Antibody recognition of an EthD family reductase

The target was an EthD family reductase from Actinomycetota, or possibly one domain of it, with the sequence: MDSFKAISCWSAPRPGEVEEFERHYWEVHVPLAAAIPGTVSLTLTRTDEGLEGAPPSYYRVAETVFESREALAAAMRTPQWAALRADAAVMHERFGVTLANGLGTPRPVELSAGG

The starting binder was an antibody Fv: VH: EVQLVQSGAEVKKPGASVKVSCKASGYDLSSYIMYWVRQAPGQGLEWIGEILPQFDDKNFNEKFKSRATLTVDTSTSTAYLELSSLRSEDTAVYYCARDFIFDYWGQGTLVTVSS VL: DIQMTQSPSSLSASVGDRVTITCKASQNIENFLAWFQQKPGKAPKGLIRSATTLESGVPSRFSGSGSGTDFTLTISSLQPEDFATYYCQQYDDYPLTFGQGTKVEIK

Computed backbone of the complex, before any changes:
Amino acid sequence: MDSFKAISCWSAPRPGEVEEFERHYWEVHVPLAAAIPGTVSLTLTRTDEGLEGAPPSYYRVAETVFESREALAAAMRTPQWAALRADAAVMHERFGVTLANGLGTPRPVELSAGG
Amino acid sequence: EVQLVQSGAEVKKPGASVKVSCKASGYDLSSYIMYWVRQAPGQGLEWIGEILPQFDDKNFNEKFKSRATLTVDTSTSTAYLELSSLRSEDTAVYYCARDFIFDYWGQGTLVTVSS
Amino acid sequence: DIQMTQSPSSLSASVGDRVTITCKASQNIENFLAWFQQKPGKAPKGLIRSATTLESGVPSRFSGSGSGTDFTLTISSLQPEDFATYYCQQYDDYPLTFGQGTKVEIK
């Protein structure tokens, strides 16, 4: 089946604001994201560490899957999407975070080492 | 620092066409819905239509659907509204706006249709 | 189409007055309602989204209430800069539609 993924990466909030950011994220932002029509799945990750001793490149990552590129476009025309986008602006203003987005087609790969 | 700057006033004769430009700066034009609204003298606001540039996805008020064309030139970060078969009742100020939550508006373009 | 009806169409008020403007939708639009302020010769400015949420930078004397079909914009203590025309707008369903406007004039 064709699927289409949006990957949203948040930068870290200002020092000392992590607890307030996490409260807002889970109480306000995530419910708005979860209400988007046509969402097949939504996965949230907080990156606490980077590879090989590096600091993590992002702080909060959301992966949202839709049935198709057209399903994402339809979702973006909904008032739920407008509410989500408005809250993203609130997060930027309140916590100094920035958002980077990427869209693409996920491609599963058969694993050879675990079977 | 988000700005929407529109083209200057136009005077047109009935039956002509007008093309209003809306140059965006401070954000990625392709990622947001561009919204077009007009306001006849002494009247309220009327939604013309919208375009989501990344998907070339458009919605129109059926009143304008046969006469309105919405386009975007991503190389110049400029959105366009073209309205054909102009009549005197099309005399109005035409606005572009980013997203239907209306967080940023252009300054307006007066289009006068008179013989 | 969803029709949006504002009341009153105009009002006269003095600085310091409490001003209430109502907006009625022809069908249930949940909380998908915005309020805008427009001064002469200027583009509209967003005040409230989602019926009750103030936009960034909007003074706290503005508040919105209601859901479903009946909505209210309140200015608790009118200031000189608040003399303007106010519009409600629904974004529940296409076509997007505005109320006819409420002009707030100096008394």

The site lay mainly on helices between target residues Arg69 and Ala86, with Thr78 in a loop and Leu103 on a nearby strand. It offered alanines, a methionine and a proline among three arginines. Binder residues carry H: or L: for the heavy or light chain and are numbered sequentially along each; unprefixed residues belong to the target. All structures here were modeled, and every effect on binding is a prediction drawn from them, not a measurement. Each round mutated the template, the best design up to that point.

Round 1 combined H:S31R and H:L52N. H:Ser31 in CDR-H1 had made a backbone hydrogen bond to Arg85, and H:Leu52 in CDR-H2 had rested on Met76. The variant ranked far lower and had no reliable pose. A positive charge near Arg85 or a polar amide against methionine could each have been responsible.

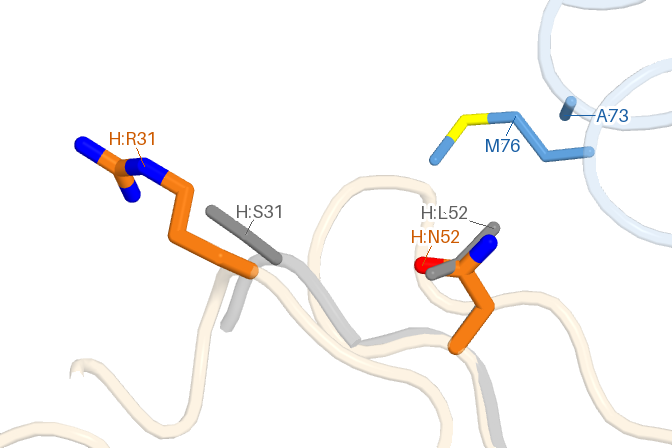
H:S31R and H:L52N with Ala73 and Met76, showing old side chains in gray, new ones in orange and target residues in blue. Only one of the repeated predictions is pictured each time, with dashes for its possible hydrogen bonds; a bond that most other predictions lack is treated as absent in the text.

Round 2 introduced H:F55L, L:F32L and L:Y94L. H:Phe55 in CDR-H2 had covered Arg69, Leu72, Ala73 and Met76, L:Phe32 in CDR-L1 had lain against Pro79, and L:Tyr94 in CDR-L3 had hydrogen-bonded to the Arg77 backbone. The result was a predicted loss, with an uncertain placement. Leucine keeps nonpolar character but offers neither a flat ring nor a hydroxyl, and any of the three changes might have mattered.

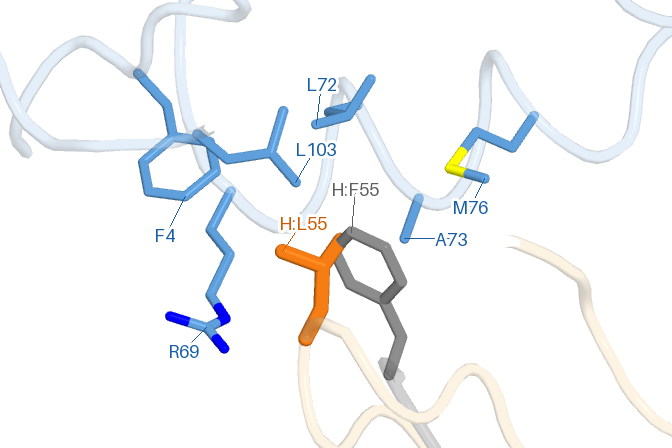
H:F55L with Arg69, Leu72, Ala73 and Met76.

Round 3 paired H:F55Q, on the same four-residue patch, with L:Y91R, where the CDR-L3 tyrosine had touched Pro79. By the model, this variant was much less likely to bind, and it found no convincing pose. Both mutations put polar groups against largely hydrocarbon surfaces, a probable mismatch.

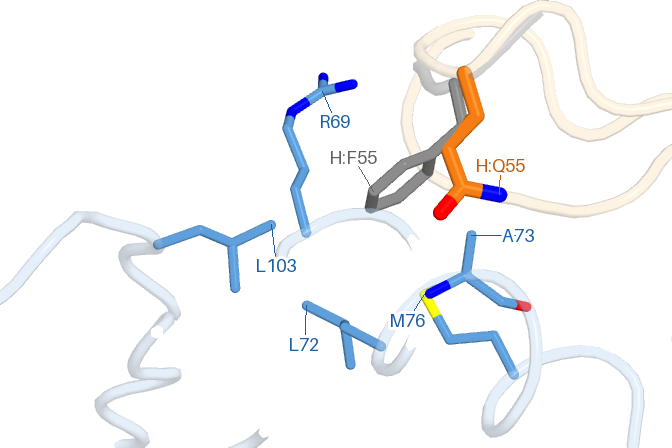
H:F55Q against Arg69, Leu72, Ala73 and Met76.

Round 4 made H:I101T and L:F32W. H:Ile101 in CDR-H3 had contacted Ala82, and L:Phe32 had contacted Pro79. The pair was predicted to boost binding and became the template. H:Thr101 only grazed Ala86, while L:Trp32 reached Ala83 as well as Pro79; a hydrogen bond from L:Ser56 to Glu93 disappeared. The broader indole ring plausibly covered more of the helix, though this round could not separate the two mutations.

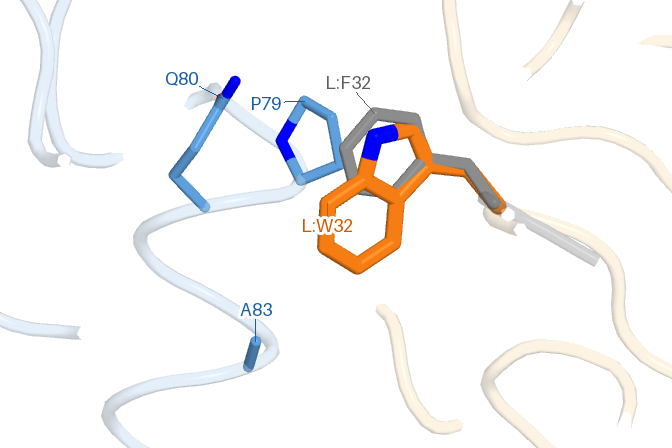
L:F32W beside Pro79, Gln80 and Ala83.

Round 5 tried H:F55Y and L:W32S, altering the rings on the Met76 patch and on Pro79 and Ala83. The variant scored below the template. It adopted a different pose, with H:Tyr55 against Arg85 and L:Ser32 just brushing Gln80. Removing the indole or adding a hydroxyl at a nonpolar patch may have unsettled the original arrangement.

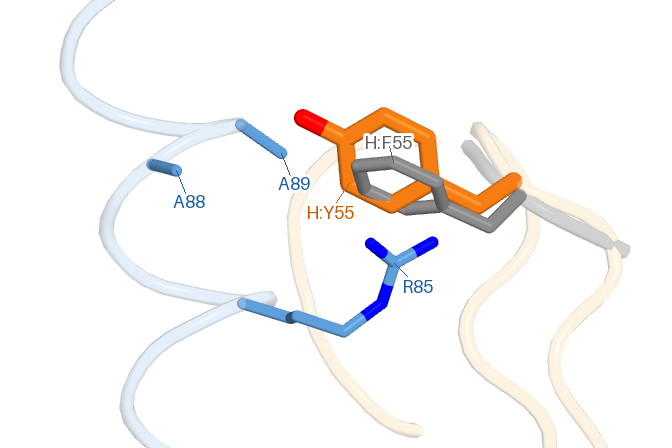
H:F55Y with Arg85, Ala88 and Ala89.

Round 6 made the single mutation L:Y91F, removing the hydroxyl from a ring that sat on Pro79. A large predicted loss followed, and the complex could not be modeled with confidence. The contacts did not explain this, since phenylalanine should also suit proline. The hydroxyl may have supported the antibody's own loop structure.

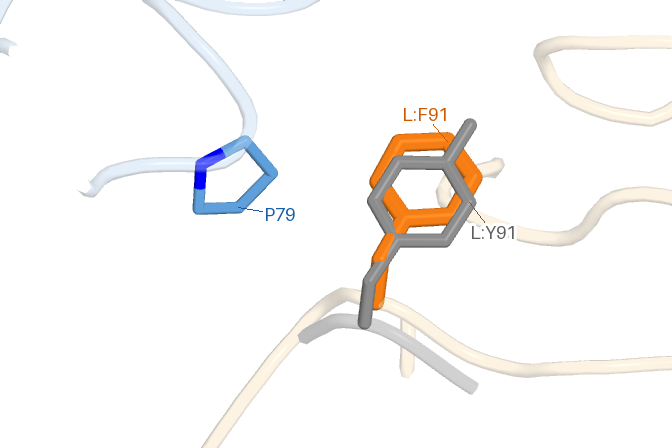
L:Y91F next to Pro79.

Round 7 brought together H:S31F, H:F55N and H:D57I. The old residues had supplied, respectively, the backbone bond to Arg85, the cover over the Met76 patch and a CDR-H2 salt bridge with Arg77. This design ranked far lower and lacked a dependable pose. A small, polar asparagine seemed a poor substitute for the ring, but the other two changes could have contributed.

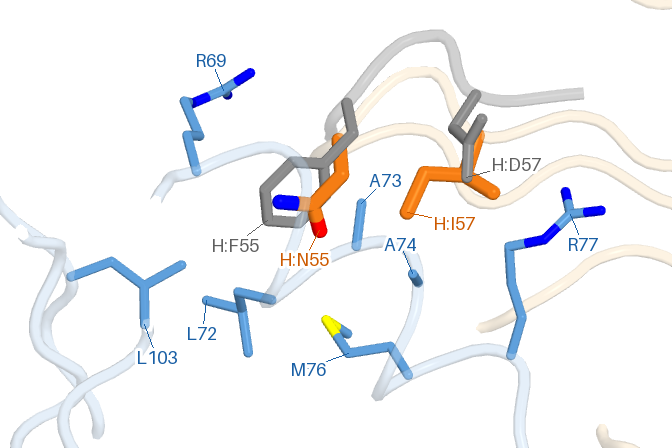
H:F55N and H:D57I with Arg69, Leu72, Met76 and Arg77.

Round 8 combined H:Y32M and H:D57L. H:Tyr32 in CDR-H1 had lain along Arg85, and H:Asp57 had paired with Arg77. The mutations were predicted to diminish binding sharply, leaving no trustworthy pose. Aromatic rings stack well with arginine, so methionine may have served less well; leucine might also have been awkward beside Arg77.

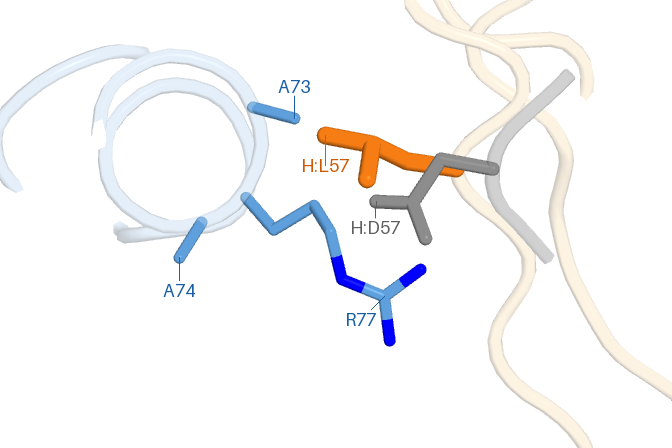
H:D57L near Ala73, Ala74 and Arg77.

Round 9 changed only CDR-H3, with H:F100I. In the template, H:Phe100 had touched Arg77, Thr78 and Ala82. The variant ranked higher and was carried forward. H:Ile100 now rested on Pro79. The compact, branched side chain probably fitted this turn better than the ring had, despite touching less of the target.

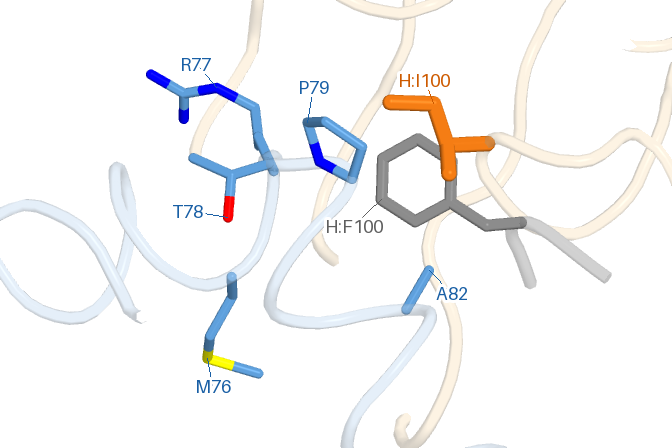
H:F100I among Arg77, Thr78, Pro79 and Ala82.

Round 10 restored the original light-chain residue with L:W32F. The tryptophan had by then spanned Pro79, Gln80 and Ala83. The reversion scored below the template. Phenylalanine kept Pro79 and Gln80 but lost Ala83, suggesting that the indole's reach had contributed to the predicted gain in round 4.

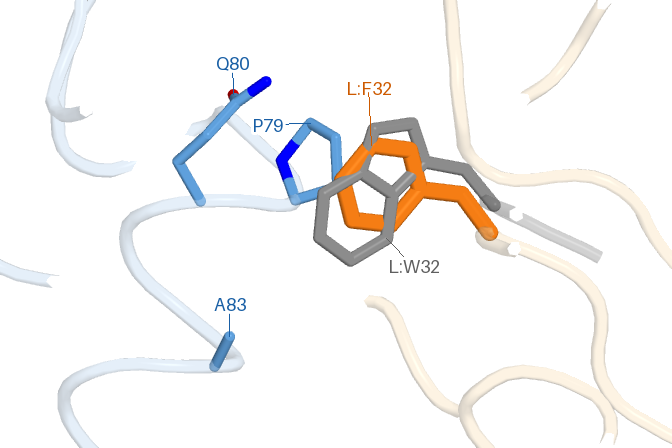
L:W32F against Pro79, Gln80 and Ala83.

Round 11 placed L:W32Y on those same three target residues. The model judged it less likely to bind. Tyrosine retained only Pro79, so a hydroxyl apparently could not stand in for tryptophan's second ring.

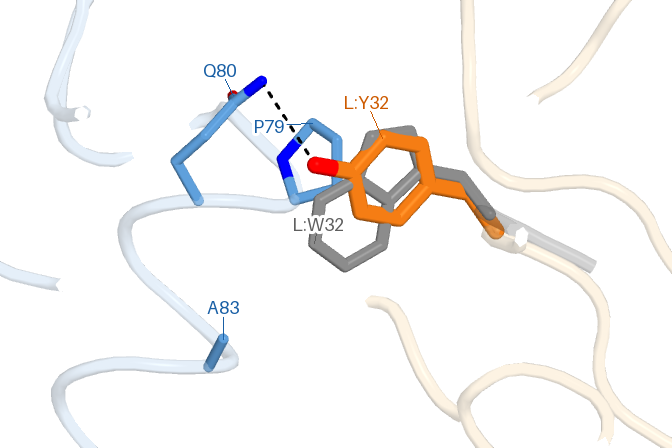
L:W32Y against Pro79, Gln80 and Ala83.

Round 12 introduced H:L29F, H:I33T and H:D57A. In CDR-H1, H:Leu29 had made no lasting target contact and H:Ile33 had leaned on Arg77, the salt-bridge partner of H:Asp57. The combination gave a predicted gain and became the template. H:Phe29 still had no steady contact, H:Thr33 lightly touched Met76 and Arg77, and H:Ala57 grazed Ala73 and Arg77. Meanwhile H:Leu52 gained contact with Arg77, and H:Ile100 with Thr78. Smaller side chains may have let the loops settle closer, although no single mutation could be credited. The H:Asp57 salt bridge was evidently dispensable here, perhaps because H:Glu50 paired with Arg77 in this design.

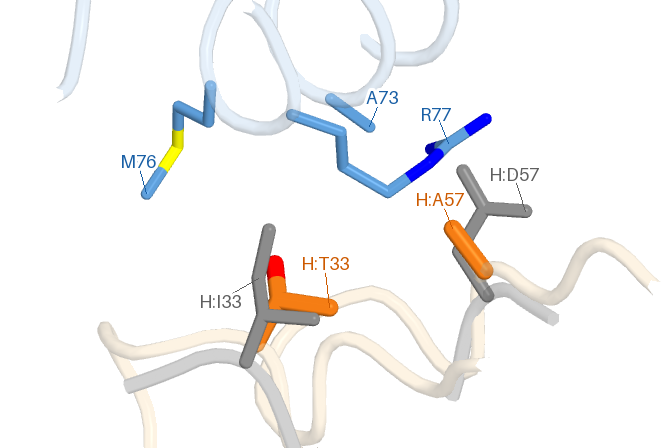
H:D57A and H:I33T around Ala73, Met76 and Arg77.

Round 13 paired H:D99N with L:W32S. H:Asp99 in CDR-H3 had only skimmed Ala82 and Arg85, whereas L:Trp32 had covered Pro79, Gln80 and Ala83. The variant scored far below the template, with no well-defined pose. Losing the indole was a likely cause, and neutralizing an acid near Arg85 may have added to it.

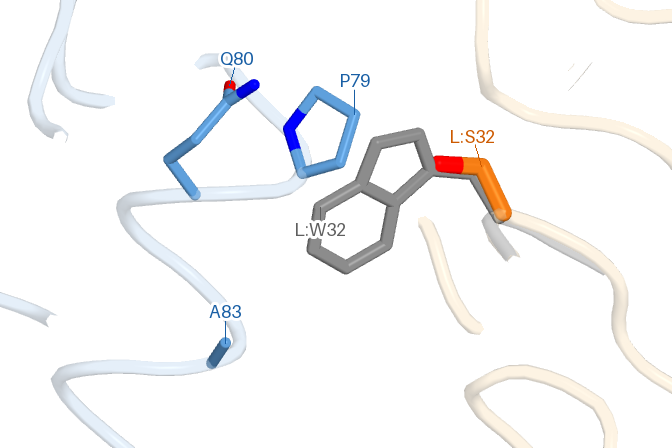
L:W32S with Pro79, Gln80 and Ala83.

Round 14 made H:L52G and H:D99R. The leucine had nestled against Ala73, Met76 and Arg77, and the aspartate had lain at the edge of Ala82 and Arg85. Predicted binding diminished greatly, and no pose was convincing. Glycine would leave a gap at the nonpolar contact, while arginine might repel Arg85.

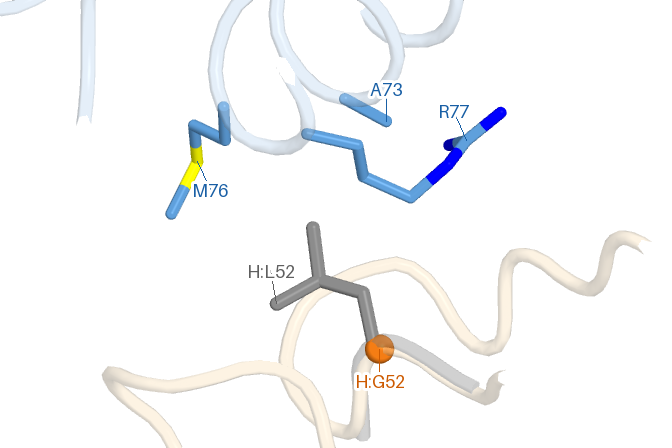
H:L52G with Ala73, Met76 and Arg77.

Round 15 tested H:L52Y alone, at the contact with Ala73, Met76 and Arg77. It ranked far lower. The pose shifted, taking H:Tyr52 to Arg85 and bringing H:Ile100 onto Ala82. The salt bridge from H:Glu50 to Arg77 was lost, as were the contacts of H:Phe55 with Leu72 and H:Ile100 with Thr78. Tyrosine was probably too large for the space. Together with the asparagine and glycine variants, this pointed to a need for a medium-sized nonpolar residue.

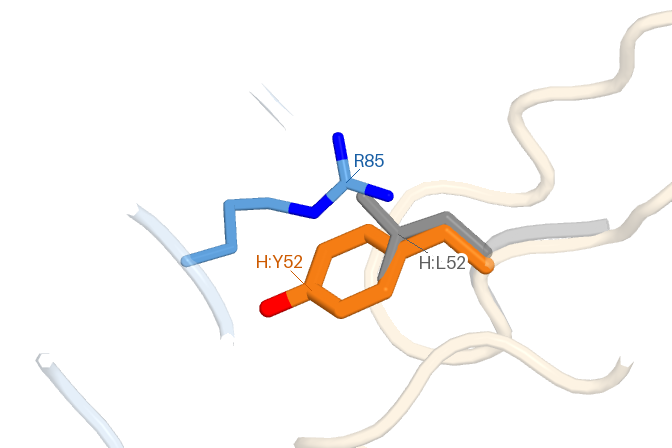
H:L52Y with Arg85.

Round 16 combined H:D99I and L:Y91G, replacing the light touch on Ala82 and Arg85 and the ring on Pro79. The outcome was a large predicted loss. In a different pose, H:Ile99 had no persistent target contact and L:Gly91 scarcely met Pro79 and Gln80. Removing the tyrosine likely deprived the proline of support, though the aspartate may also have mattered.

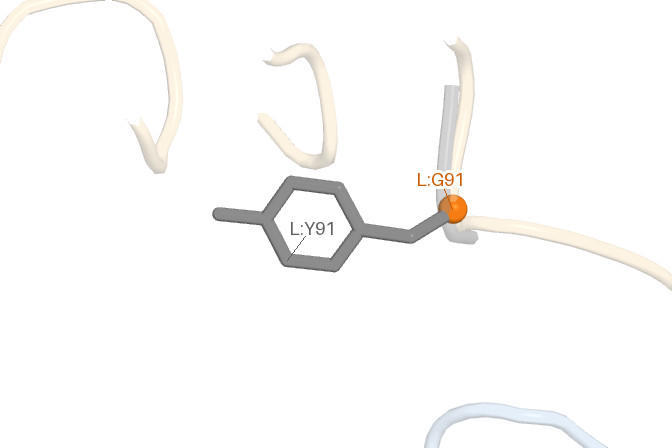
Close-up of the L:Y91G mutation.

Round 17 paired H:F55H with L:Y91R, exchanging the rings on the Met76 patch and on Pro79. The variant was far less likely to bind, by the model, and its placement was unresolved. Histidine is smaller and more polar than phenylalanine, but L:Y91R, shared with round 3, might alone have accounted for the result.

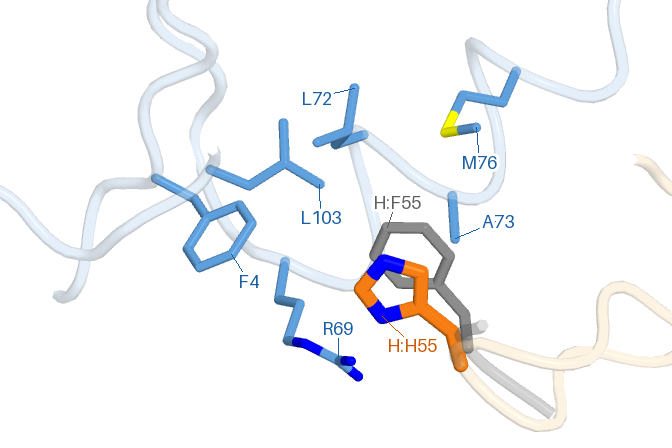
H:F55H against Arg69, Leu72, Ala73 and Met76.

The best design was that of round 12, carrying H:L29F, H:I33T, H:D57A, H:F100I, H:I101T and L:F32W. It ranked far higher than the starting antibody and had a confidently predicted interface.

Its sequence was: VH: EVQLVQSGAEVKKPGASVKVSCKASGYDFSSYTMYWVRQAPGQGLEWIGEILPQFDAKNFNEKFKSRATLTVDTSTSTAYLELSSLRSEDTAVYYCARDITFDYWGQGTLVTVSS VL: DIQMTQSPSSLSASVGDRVTITCKASQNIENWLAWFQQKPGKAPKGLIRSATTLESGVPSRFSGSGSGTDFTLTISSLQPEDFATYYCQQYDDYPLTFGQGTKVEIK

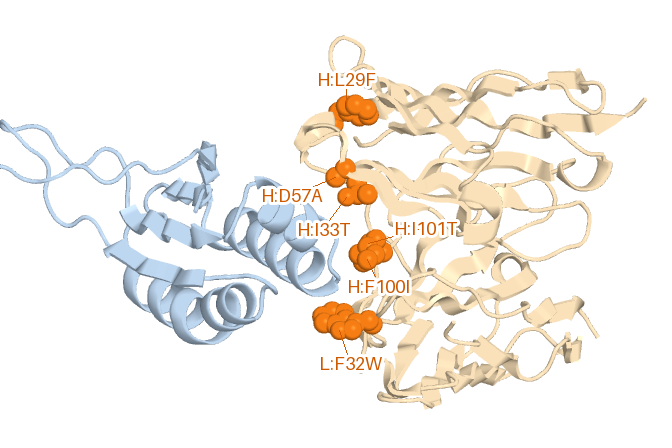
The final complex, with the target in pale blue, the binder in pale orange and side chains differing from the start as orange spheres.

The predictions favored close nonpolar contact at two places on this target. Around Pro79, they preferred tryptophan at L:32, reaching Gln80 and Ala83, tyrosine at L:91 and isoleucine over phenylalanine at H:100, each preference supported by single mutations. Around Met76, they favored leucine at H:52 and phenylalanine at H:55, although the latter was only ever changed alongside other residues. The arginines completed the modeled interface: Arg77 paired with the acidic H:Glu50, Arg69 made a backbone hydrogen bond with H:Gln54, and Arg85 made one with H:Ser31 while lying against the ring of H:Tyr32. Small residues at H:33 and H:57 suited the space beside Arg77, at least in combination with H:L29F.

The model disfavored smaller side chains at L:32, removal of the L:Tyr91 hydroxyl and a bulky tyrosine at H:52. On the weaker evidence of combined mutations, it also argued against polar residues on the Met76 patch, added positive charge near Arg85 and replacement of H:Asp99.